Side-chain replacements in an antibody Fv modelled against ribonuclease P protein

The starting design is an antibody Fv that sits across the strands and neighbouring helices of its target, a bacterial ribonuclease P protein component.

Target sequence: MSRSQGKFKINKKDIIRNKNEIKDLFLNGNRFIYSNLTIIYKPDGEPGVGFFASKKLKGAVKRNRVKRILREAYRMNKEVFMGFKVIFYAQSLLDAEEVLKAFQAFKKGVRNGK

Starting design: VH: QVQLVQSGAEVKKPGASVKVSCKASGYTLNSHALSWVRQAPGQGLEWMGVIYPGGYTAYAQKLQGRVTMTTDTSTSTAYMELRSLRSDDTAVYYCARQGGIPFDVWGQGTTVTVSS VL: DIQMTQSPSSLSASVGDRVTITCRASEDILLDLSWYQQKPGKAPKLLIYATDRLHTGVPSRFSGSGSGTDFTLTISSLQPEDFATYYCQQTLSPPTFGQGTKLEIK

In silico complex, binder last:
Amino acid sequence: MSRSQGKFKINKKDIIRNKNEIKDLFLNGNRFIYSNLTIIYKPDGEPGVGFFASKKLKGAVKRNRVKRILREAYRMNKEVFMGFKVIFYAQSLLDAEEVLKAFQAFKKGVRNGK
Amino acid sequence: QVQLVQSGAEVKKPGASVKVSCKASGYTLNSHALSWVRQAPGQGLEWMGVIYPGGYTAYAQKLQGRVTMTTDTSTSTAYMELRSLRSDDTAVYYCARQGGIPFDVWGQGTTVTVSS
Amino acid sequence: DIQMTQSPSSLSASVGDRVTITCRASEDILLDLSWYQQKPGKAPKLLIYATDRLHTGVPSRFSGSGSGTDFTLTISSLQPEDFATYYCQQTLSPPTFGQGTKLEIK
Repeated sequence: MSRSQGKFKINKKDIIRNKNEIKDLFLNGNRFIYSNLTIIYKPDGEPGVGFFASKKLKGAVKRNRVKRILREAYRMNKEVFMGFKVIFYAQSLLDAEEVLKAFQAFKKGVRNGK
Repeated sequence: QVQLVQSGAEVKKPGASVKVSCKASGYTLNSHALSWVRQAPGQGLEWMGVIYPGGYTAYAQKLQGRVTMTTDTSTSTAYMELRSLRSDDTAVYYCARQGGIPFDVWGQGTTVTVSS
Repeated sequence: DIQMTQSPSSLSASVGDRVTITCRASEDILLDLSWYQQKPGKAPKLLIYATDRLHTGVPSRFSGSGSGTDFTLTISSLQPEDFATYYCQQTLSPPTFGQGTKLEIK
């Protein structure tokens, strides 16, 4: 697919790998619950994103699958989360349609509700 | 001071509905999500659902289809309606404010008694 | 849903005692654990959030610790006003509470 023009890529520096940043977001972030997806978010001048799956999803294959679906959805919809650092926490397998519905609900509930 | 003040006690028959109000003061209602939590007599706390700024709701699975949560920002009041009441819905119902600090402000509670 | 199990269900202690209450989650909730105090006829009151962060106005004799699935609330020197029921809560998923620990003063 010809979507390699930068704005649909996740910058490697935007992926939250620092344990203290992850801890801060879990400690101080707001929770947005959509079915079996929790979006943890905090206003920040720098973008940041993390992808997590519950151990309830037995097996690395299922966990990696849901993380990949979340990563792809985020990559194509970064504008939904502009101005926030976010962590996506999945408790079940989610398909792309469910994730996009969650993103639209977040946009409606957090960004448009101001 | 930040406060959540709830409507008064209700006595209902099985099959009826109840609508509990929660009026916010000292902060803007839509600056935080608002959860509803209930507590049956002598029992623990049970989360019922949450309403976010902008009106999106998420409900506990066991209550899905029977509960509706709304807000009216013009009166700074949130509402929880529980339909098709059963005797095991007898409880104290609380609203609780939710943000980065979970459930930091609670309403005083509304007792709902469901008896035949 | 993530199940939260508290231990013990009840305990009796004397003023001045060190009290420990534990909370176990059915799966890893990282640090997303809060503690509440509830006195009879009153709404719950937030004590601790994010495992070990003391909420404003809560006395320093209260402390929290743990991570992952095992968490502890400690009261370092029990006071008469600490007679209450204590609940843990996770908010990583749809919120769930422990069943409560009733603390009685001897």

Binder residues are marked HC (heavy chain) or LC (light chain), and unmarked residues belong to the target. Numbering is sequential along each chain rather than by an antibody scheme. All structures and binding effects described here come from computation, not experiment.

The second HC loop lies over target Phe32, Ile33 and Tyr34. The LC loops cover a hydrophobic patch of Phe26, Leu27 and Tyr89, flanked by salt bridges from LC Asp28 to Lys55 and from LC Asp32 to Arg31. Each trial modifies, and is compared with, the template, meaning the best design so far.

Trial 1. HC Tyr56Glu replaces a ring that rests against target Phe32, Tyr34 and Ala105. Predicted affinity falls, and the starting design remains the template. The variant cannot be placed reliably on the target, but a carboxylate is probably a poor match for this largely nonpolar surface.

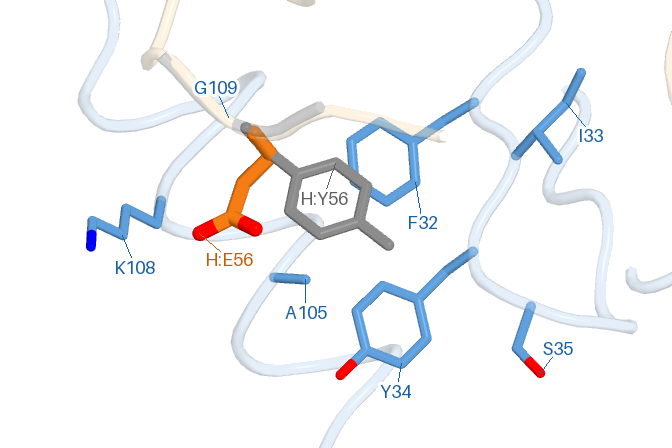
HC Tyr56Glu beside target Phe32, Tyr34 and Ala105, with the old side chain gray, the new one orange and target residues blue. These views use one predicted model apiece and draw its polar contacts as dashes; some don't hold up in repeat predictions, and the text doesn't count them.

Trial 2. LC Arg53Tyr replaces an arginine that lies against Leu27 and hydrogen-bonds to Asn28. The replacement is predicted to be advantageous and enters the template. The tyrosine gives up the hydrogen bond and covers Lys23 and Leu27, while LC Ile2 and LC Glu27 gain contacts elsewhere. A neutral ring may suit this helix better than a positive charge close to Lys23.

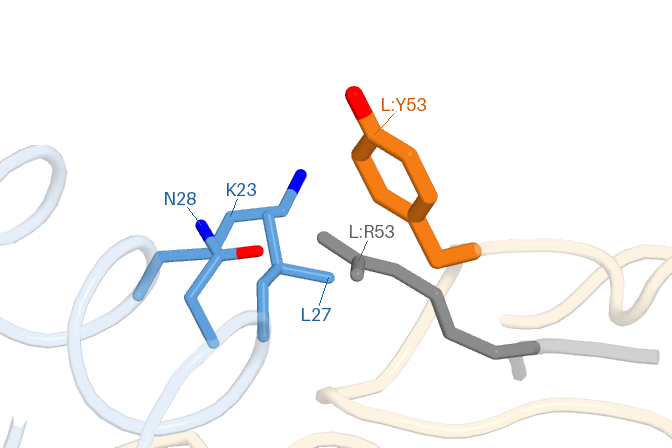
LC Arg53Tyr with target Lys23, Leu27 and Asn28.

Trial 3. HC Gly54Leu and HC Ile101Pro alter residues in marginal contact, the first with Gly109 and Gly113, the second with Leu27. Predicted affinity is essentially unchanged, and the template is kept. The leucine meets Lys108, Gly109, Val110 and Asn112 and forms a backbone hydrogen bond with Gly109; the proline meets Leu27 and Arg31. Contacts lost elsewhere with Ile33, Arg31 and Tyr89 may offset these gains.

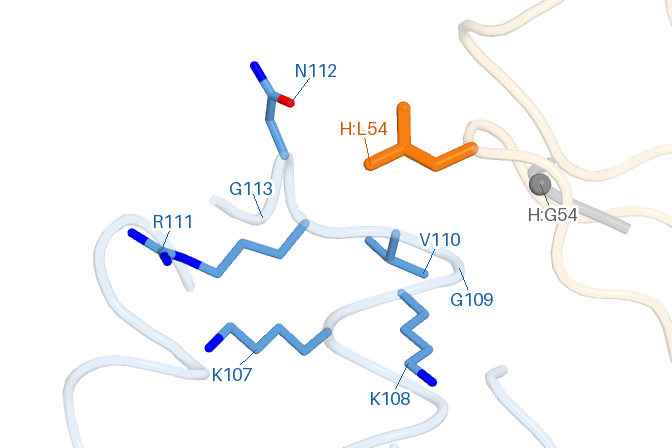
HC Gly54Leu beside the target segment from Lys107 to Gly113.

Trial 4. LC Ser93Asp puts a charge where serine touches Tyr89 and Gln91. This is predicted to be harmful and is not retained. The aspartate keeps the Gln91 contact and forms a salt bridge with Lys56, but HC packing on Ile33 and Arg31 diminishes. The new ion pair apparently does not repay the disturbance across the interface.

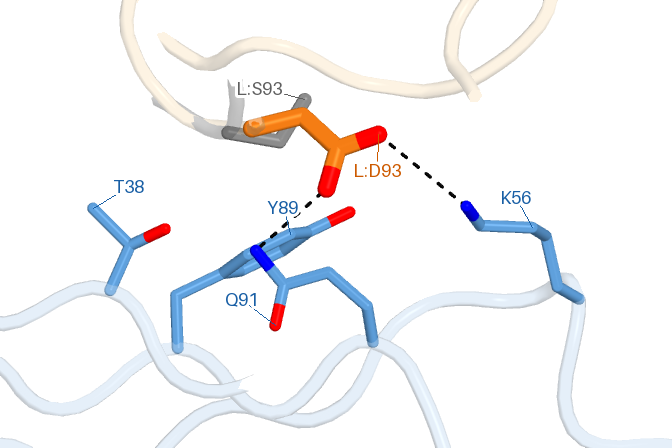
LC Ser93Asp with target Lys56, Tyr89 and Gln91.

Trial 5. HC Tyr56Phe, LC Tyr49Thr and LC Leu92Pro are combined. In the template, HC Tyr56 covers Phe32, Tyr34 and Ala105, framework LC Tyr49 touches Leu27, and LC Leu92 contacts Phe26 and Tyr89 while its backbone hydrogen-bonds to Thr38. Predicted affinity falls steeply, so the template stands. No dependable arrangement of the complex emerges. Proline could distort the third LC loop, although its effect cannot be separated from the others.

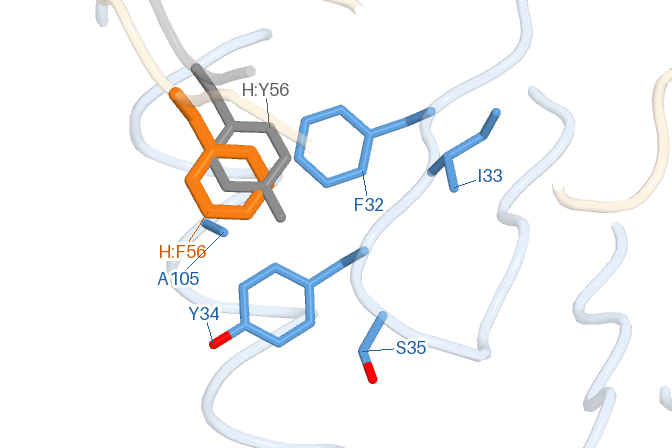
HC Tyr56Phe with target Phe32, Tyr34 and Ala105.

Trial 6. HC Ala58Asn replaces a methyl group that sits against Ile33. The change is predicted to be damaging, and alanine stays. Asparagine only grazes Ile33, Tyr34 and Ser35, and HC Trp47 also loses its contact with Ile33. A larger, polar side chain probably fits this hydrophobic spot less well.

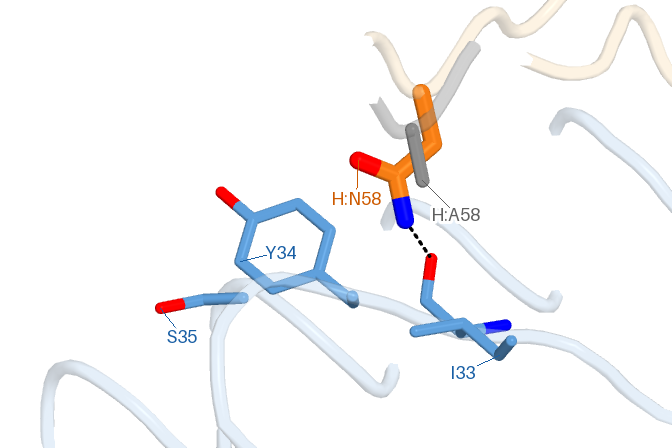
HC Ala58Asn with target Ile33, Tyr34 and Ser35.

Trial 7. HC Gly99Leu, LC Leu92Phe and LC Ser93Leu each add bulk. The glycine skims Gly29, Asn30 and Arg31, the leucine engages Phe26, Thr38 and Tyr89, and the serine touches Tyr89 and Gln91. The set is predicted to be very harmful and is dropped. The variant's position is uncertain; crowding is plausible, but no single replacement can be blamed.

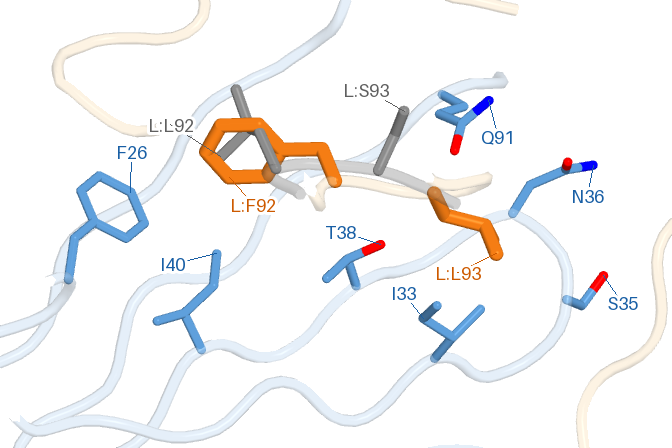
LC Ser93Leu and LC Leu92Phe, laid onto the template's pose, near target Phe26, Thr38 and Gln91.

Trial 8. HC Gly54Leu and HC Ile101Pro return alongside LC Ser93Thr. The glycine lightly touches Gly109 and Gly113, the isoleucine brushes Leu27, and the serine contacts Tyr89 and Gln91. Predicted affinity rises, and all three join the template. The leucine lies against Lys108 and Gly109, with a backbone hydrogen bond to the latter, while proline and threonine keep their predecessors' partners. Comparison with trial 3 suggests that threonine tips the balance in this background, perhaps because its branched side chain steadies the loop.

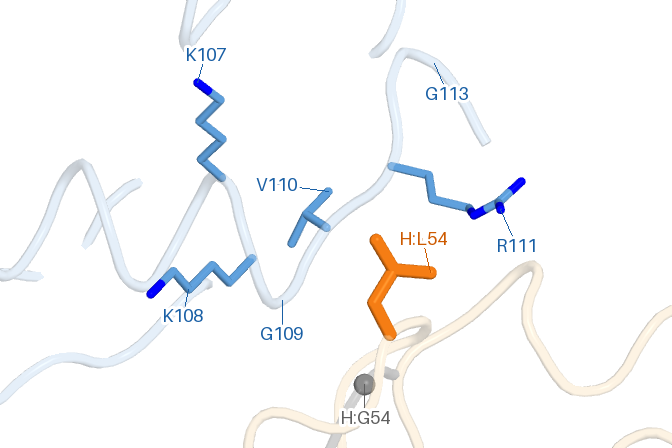
HC Gly54Leu with target Lys108, Gly109 and Val110.

Trial 9. HC Tyr52Val, HC Tyr56Met and LC Asp52Glu are made together. HC Tyr52 contacts Arg31 and Phe32 and hydrogen-bonds to the backbone of Arg31 and Ile33; HC Tyr56 covers Phe32, Tyr34 and Ala105; LC Asp52 pairs with Lys23. A large fall in predicted affinity leaves the template as it is. The new contacts cannot be assigned reliably, but removing both rings around Phe32 is a likely contributor.

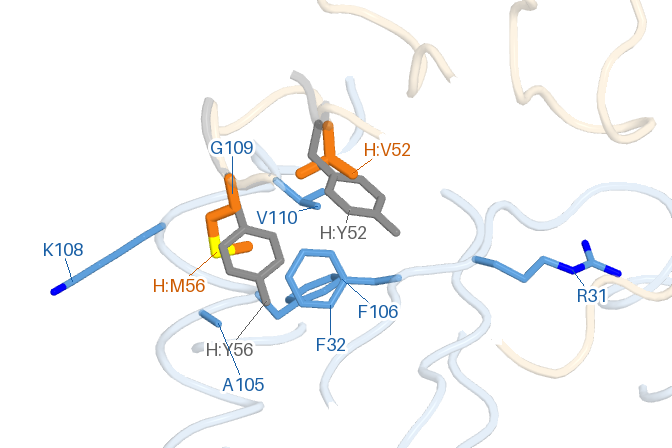
HC Tyr56Met and HC Tyr52Val, laid onto the template's pose, near target Arg31, Phe32 and Ala105.

Trial 10. LC Pro94Ile replaces a proline resting on Ile33. It is predicted to be helpful and is carried forward. The isoleucine itself scarcely reaches Ile33, so local packing does not explain the result. The effect may be indirect: HC Pro101 gains contact with Leu27 and Asn28, and HC Tyr52 trades its Arg31 contacts for Gly109.

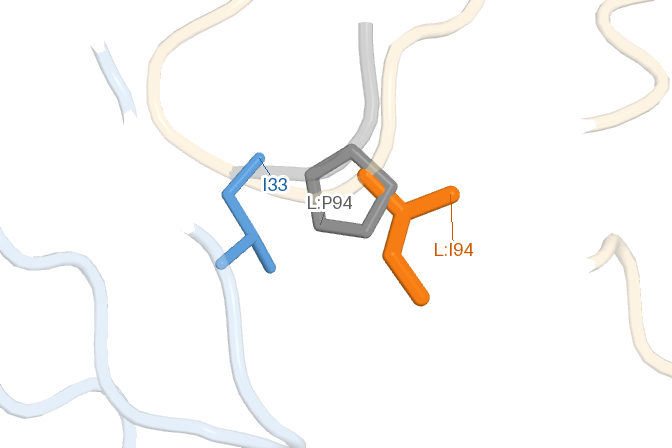
LC Pro94Ile beside target Ile33.

Trial 11. The replacements are HC Leu54Asp, HC Gly100Ala and LC Asp32Trp. The leucine lies along Lys108 to Asn112, the glycine grazes Asn28 to Asn30, and the aspartate pairs with Arg31. Together they are predicted to be severely damaging, and none is kept. No trustworthy binding geometry results. Loss of either the leucine's packing or the salt bridge could contribute.

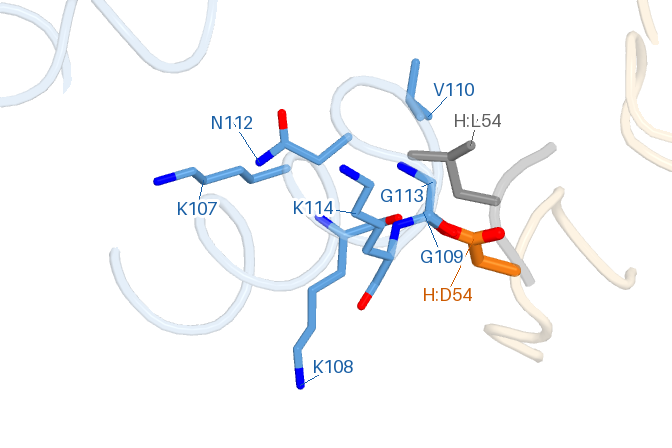
HC Leu54Asp with target Lys108, Gly109, Val110 and Asn112.

Trial 12. HC Tyr52Gln is paired with LC Thr93Arg. The tyrosine contacts Phe32 and Gly109 and hydrogen-bonds to the Ile33 backbone, and the threonine touches Gln91. Predicted affinity falls sharply, and the template is unchanged. Glutamine bonds to the Arg31 backbone, while arginine bonds to the Ser35 backbone and touches Asn36 and Gln91. These polar contacts may not make up for the lost ring, although either replacement could be responsible.

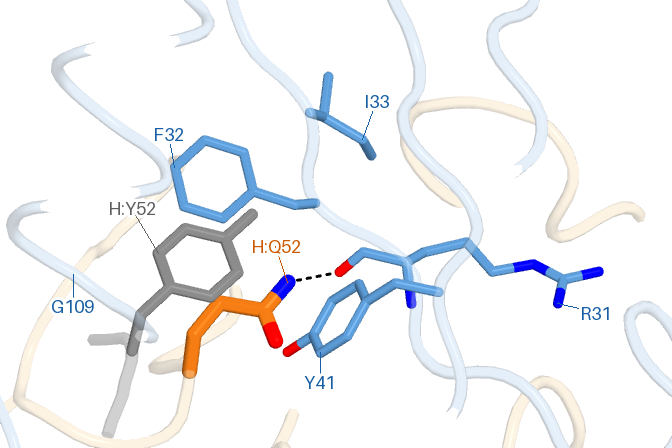
HC Tyr52Gln with target Arg31, Phe32, Ile33 and Gly109.

Trial 13. HC Tyr52Trp, HC Leu54Glu and LC Asp28Ile alter, respectively, the ring at Phe32, Ile33 and Gly109, the packing along Lys108 to Asn112, and the salt bridge to Lys55. The combination is predicted to be highly damaging and is set aside. Its placement is unresolved, so an oversized ring, a misplaced charge and a lost ion pair all remain possible causes.

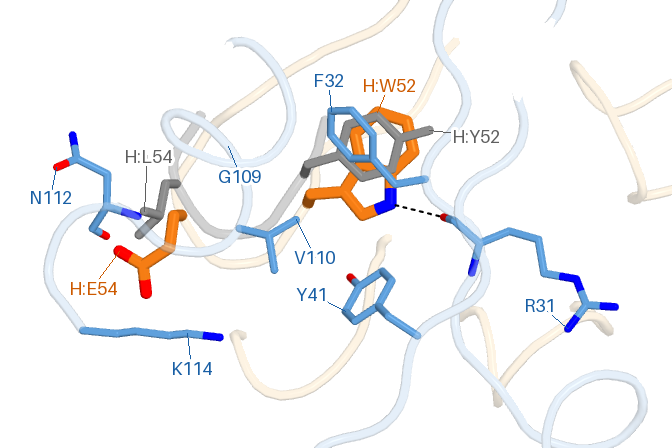
HC Leu54Glu and HC Tyr52Trp with target Phe32, Gly109, Val110 and Asn112.

Trial 14. LC Thr93Gly removes the side chain that touches Gln91. Predicted affinity falls, and threonine is retained. Glycine makes only glancing contact with Thr38, Tyr89 and Gln91, and the binder shifts, costing HC Leu54 its hydrogen bond to Gly109. A small side chain here may help to hold both binder chains in register.

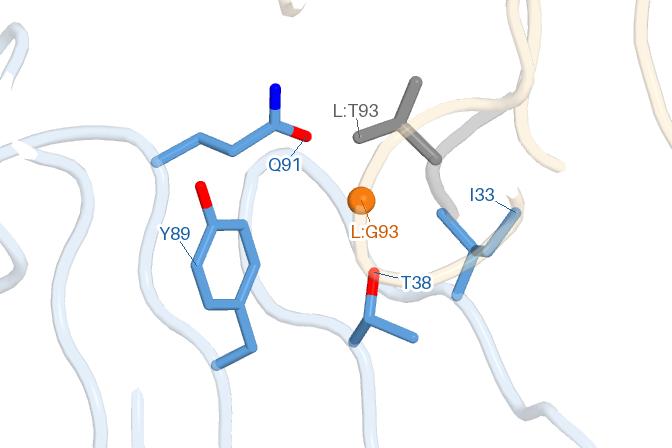
LC Thr93Gly with target Thr38, Tyr89 and Gln91.

Trial 15. HC Tyr52Gln is combined with HC Pro53Thr and LC Tyr49Phe. HC Tyr52 engages Phe32, Ile33 and Gly109, whereas HC Pro53 merely brushes Gly109 and Gly113, as LC Tyr49 does Leu27 and Asn28. The set is predicted to be strongly harmful and is not adopted. Glutamine keeps contact with Phe32 and the bond to Ile33, threonine meets Gly109, and phenylalanine meets Leu27, but the binder moves and HC Leu54 loses its backbone bond. The glutamine, shared with trial 12, is a suspect but is not tested alone.

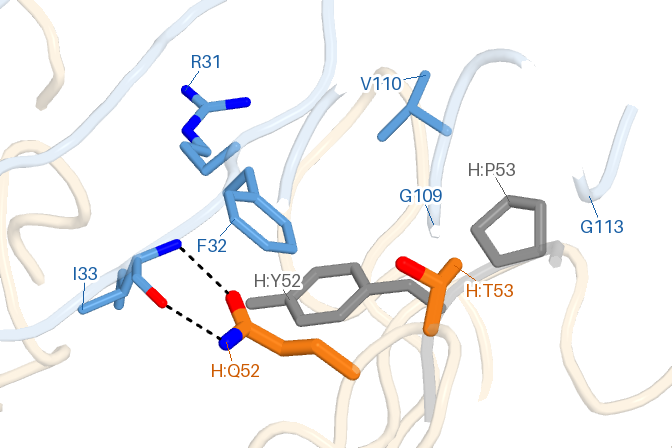
HC Tyr52Gln and HC Pro53Thr with target Phe32, Ile33 and Gly109.

Trial 16. LC Asp32Tyr replaces the salt-bridge partner of Arg31. The fall in predicted affinity is large, and aspartate stays. Tyrosine lies against Phe26 and Arg31 and hydrogen-bonds to the Phe26 backbone, while HC Pro101 loses its packing on Leu27, Asn28 and Arg31. The site appears to need a compact counter-charge more than added aromatic surface.

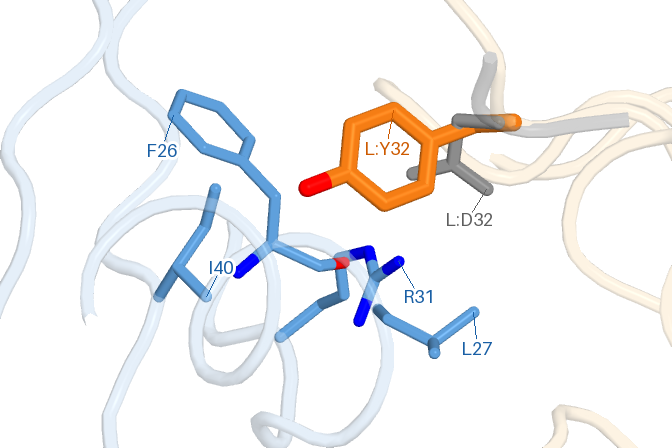
LC Asp32Tyr with target Phe26, Leu27 and Arg31.

Trial 17. LC Leu31Ile and LC Asp52Ser change residues that have no persistent target contact in the template. The pair is predicted to be advantageous, and the variant becomes the template. Isoleucine now rests on Leu27, while serine has no steady partner. Fuller coverage of Leu27 is a plausible reason, though the two effects are not separated.

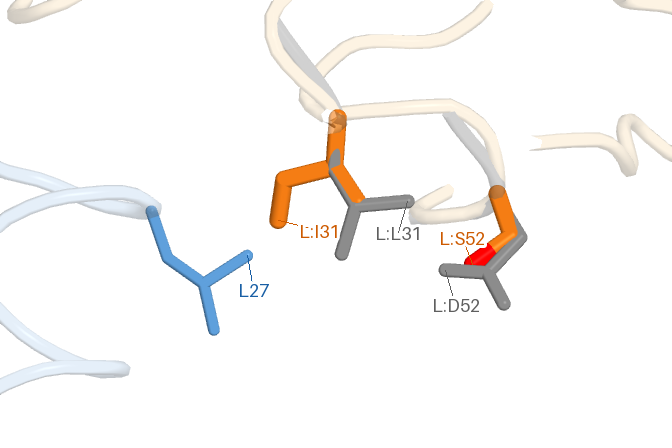
LC Leu31Ile and LC Asp52Ser with target Leu27.

Trial 18. LC Tyr49His changes a framework residue in faint contact with Leu27 and Asn28. It is predicted to be tolerated, with no clear gain, and the template keeps tyrosine. Histidine forms a hydrogen bond to Asn28, which may be worth little at the rim, where water competes.

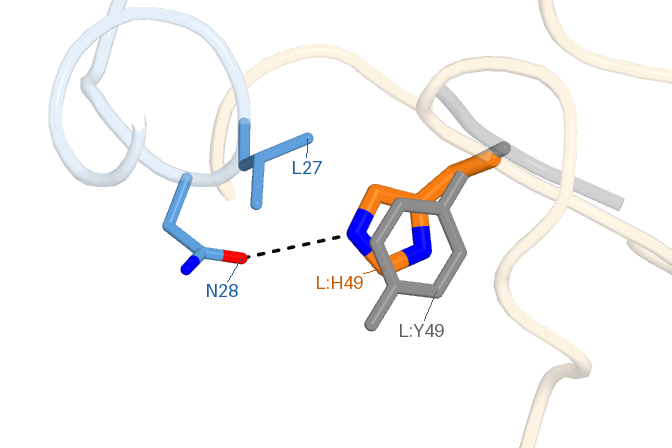
LC Tyr49His with target Leu27 and Asn28.

The best design overall is the template from trial 17, whose predicted binding is far better than that of the start and whose interface is modelled with confidence. It carries HC Gly54Leu and HC Ile101Pro, together with the LC replacements Leu31Ile, Asp52Ser, Arg53Tyr, Ser93Thr and Pro94Ile.

Final design: VH: QVQLVQSGAEVKKPGASVKVSCKASGYTLNSHALSWVRQAPGQGLEWMGVIYPLGYTAYAQKLQGRVTMTTDTSTSTAYMELRSLRSDDTAVYYCARQGGPPFDVWGQGTTVTVSS VL: DIQMTQSPSSLSASVGDRVTITCRASEDILIDLSWYQQKPGKAPKLLIYATSYLHTGVPSRFSGSGSGTDFTLTISSLQPEDFATYYCQQTLTIPTFGQGTKLEIK

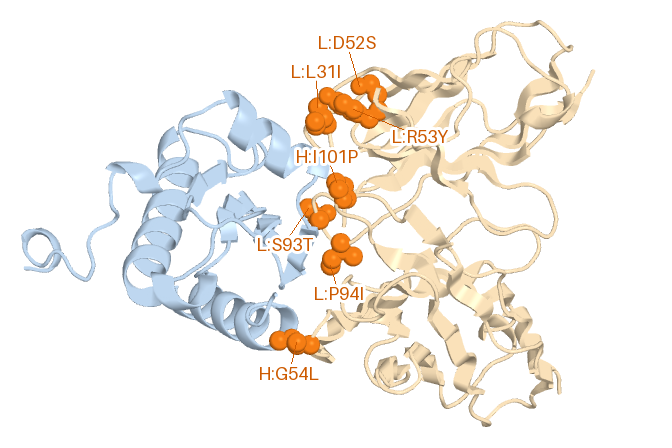
The final complex, with the target pale blue, the binder pale orange and side chains that differ from the start as orange spheres.

Against this target, the predictions favor nonpolar coverage flanked by well-placed acidic residues. In the HC, that means tyrosines at positions 52 and 56 around target Phe32, a small alanine at 58 against Ile33, and leucine at 54 along Lys108 to Val110, although support for HC 52 and HC 54 comes only from combined replacements. Target Leu27 is covered by LC Tyr53, LC Ile31, LC Ala50 and HC Pro101, and Tyr89 by LC Leu30 and LC Leu92. LC position 93 prefers a small, neutral side chain such as threonine beside Gln91, and LC position 94 prefers isoleucine to proline. Among the salt bridges, LC Asp32 to Arg31 has the clearest support, accompanied by LC Asp28 to Lys55 and LC Glu27 to Lys56.

The predictions disfavor acidic residues at HC 56 or LC 93, a larger polar residue at HC 58, glycine at LC 93 and an aromatic ring in place of LC Asp32. They also give little reward to a new hydrogen bond or salt bridge that comes at the expense of packing elsewhere.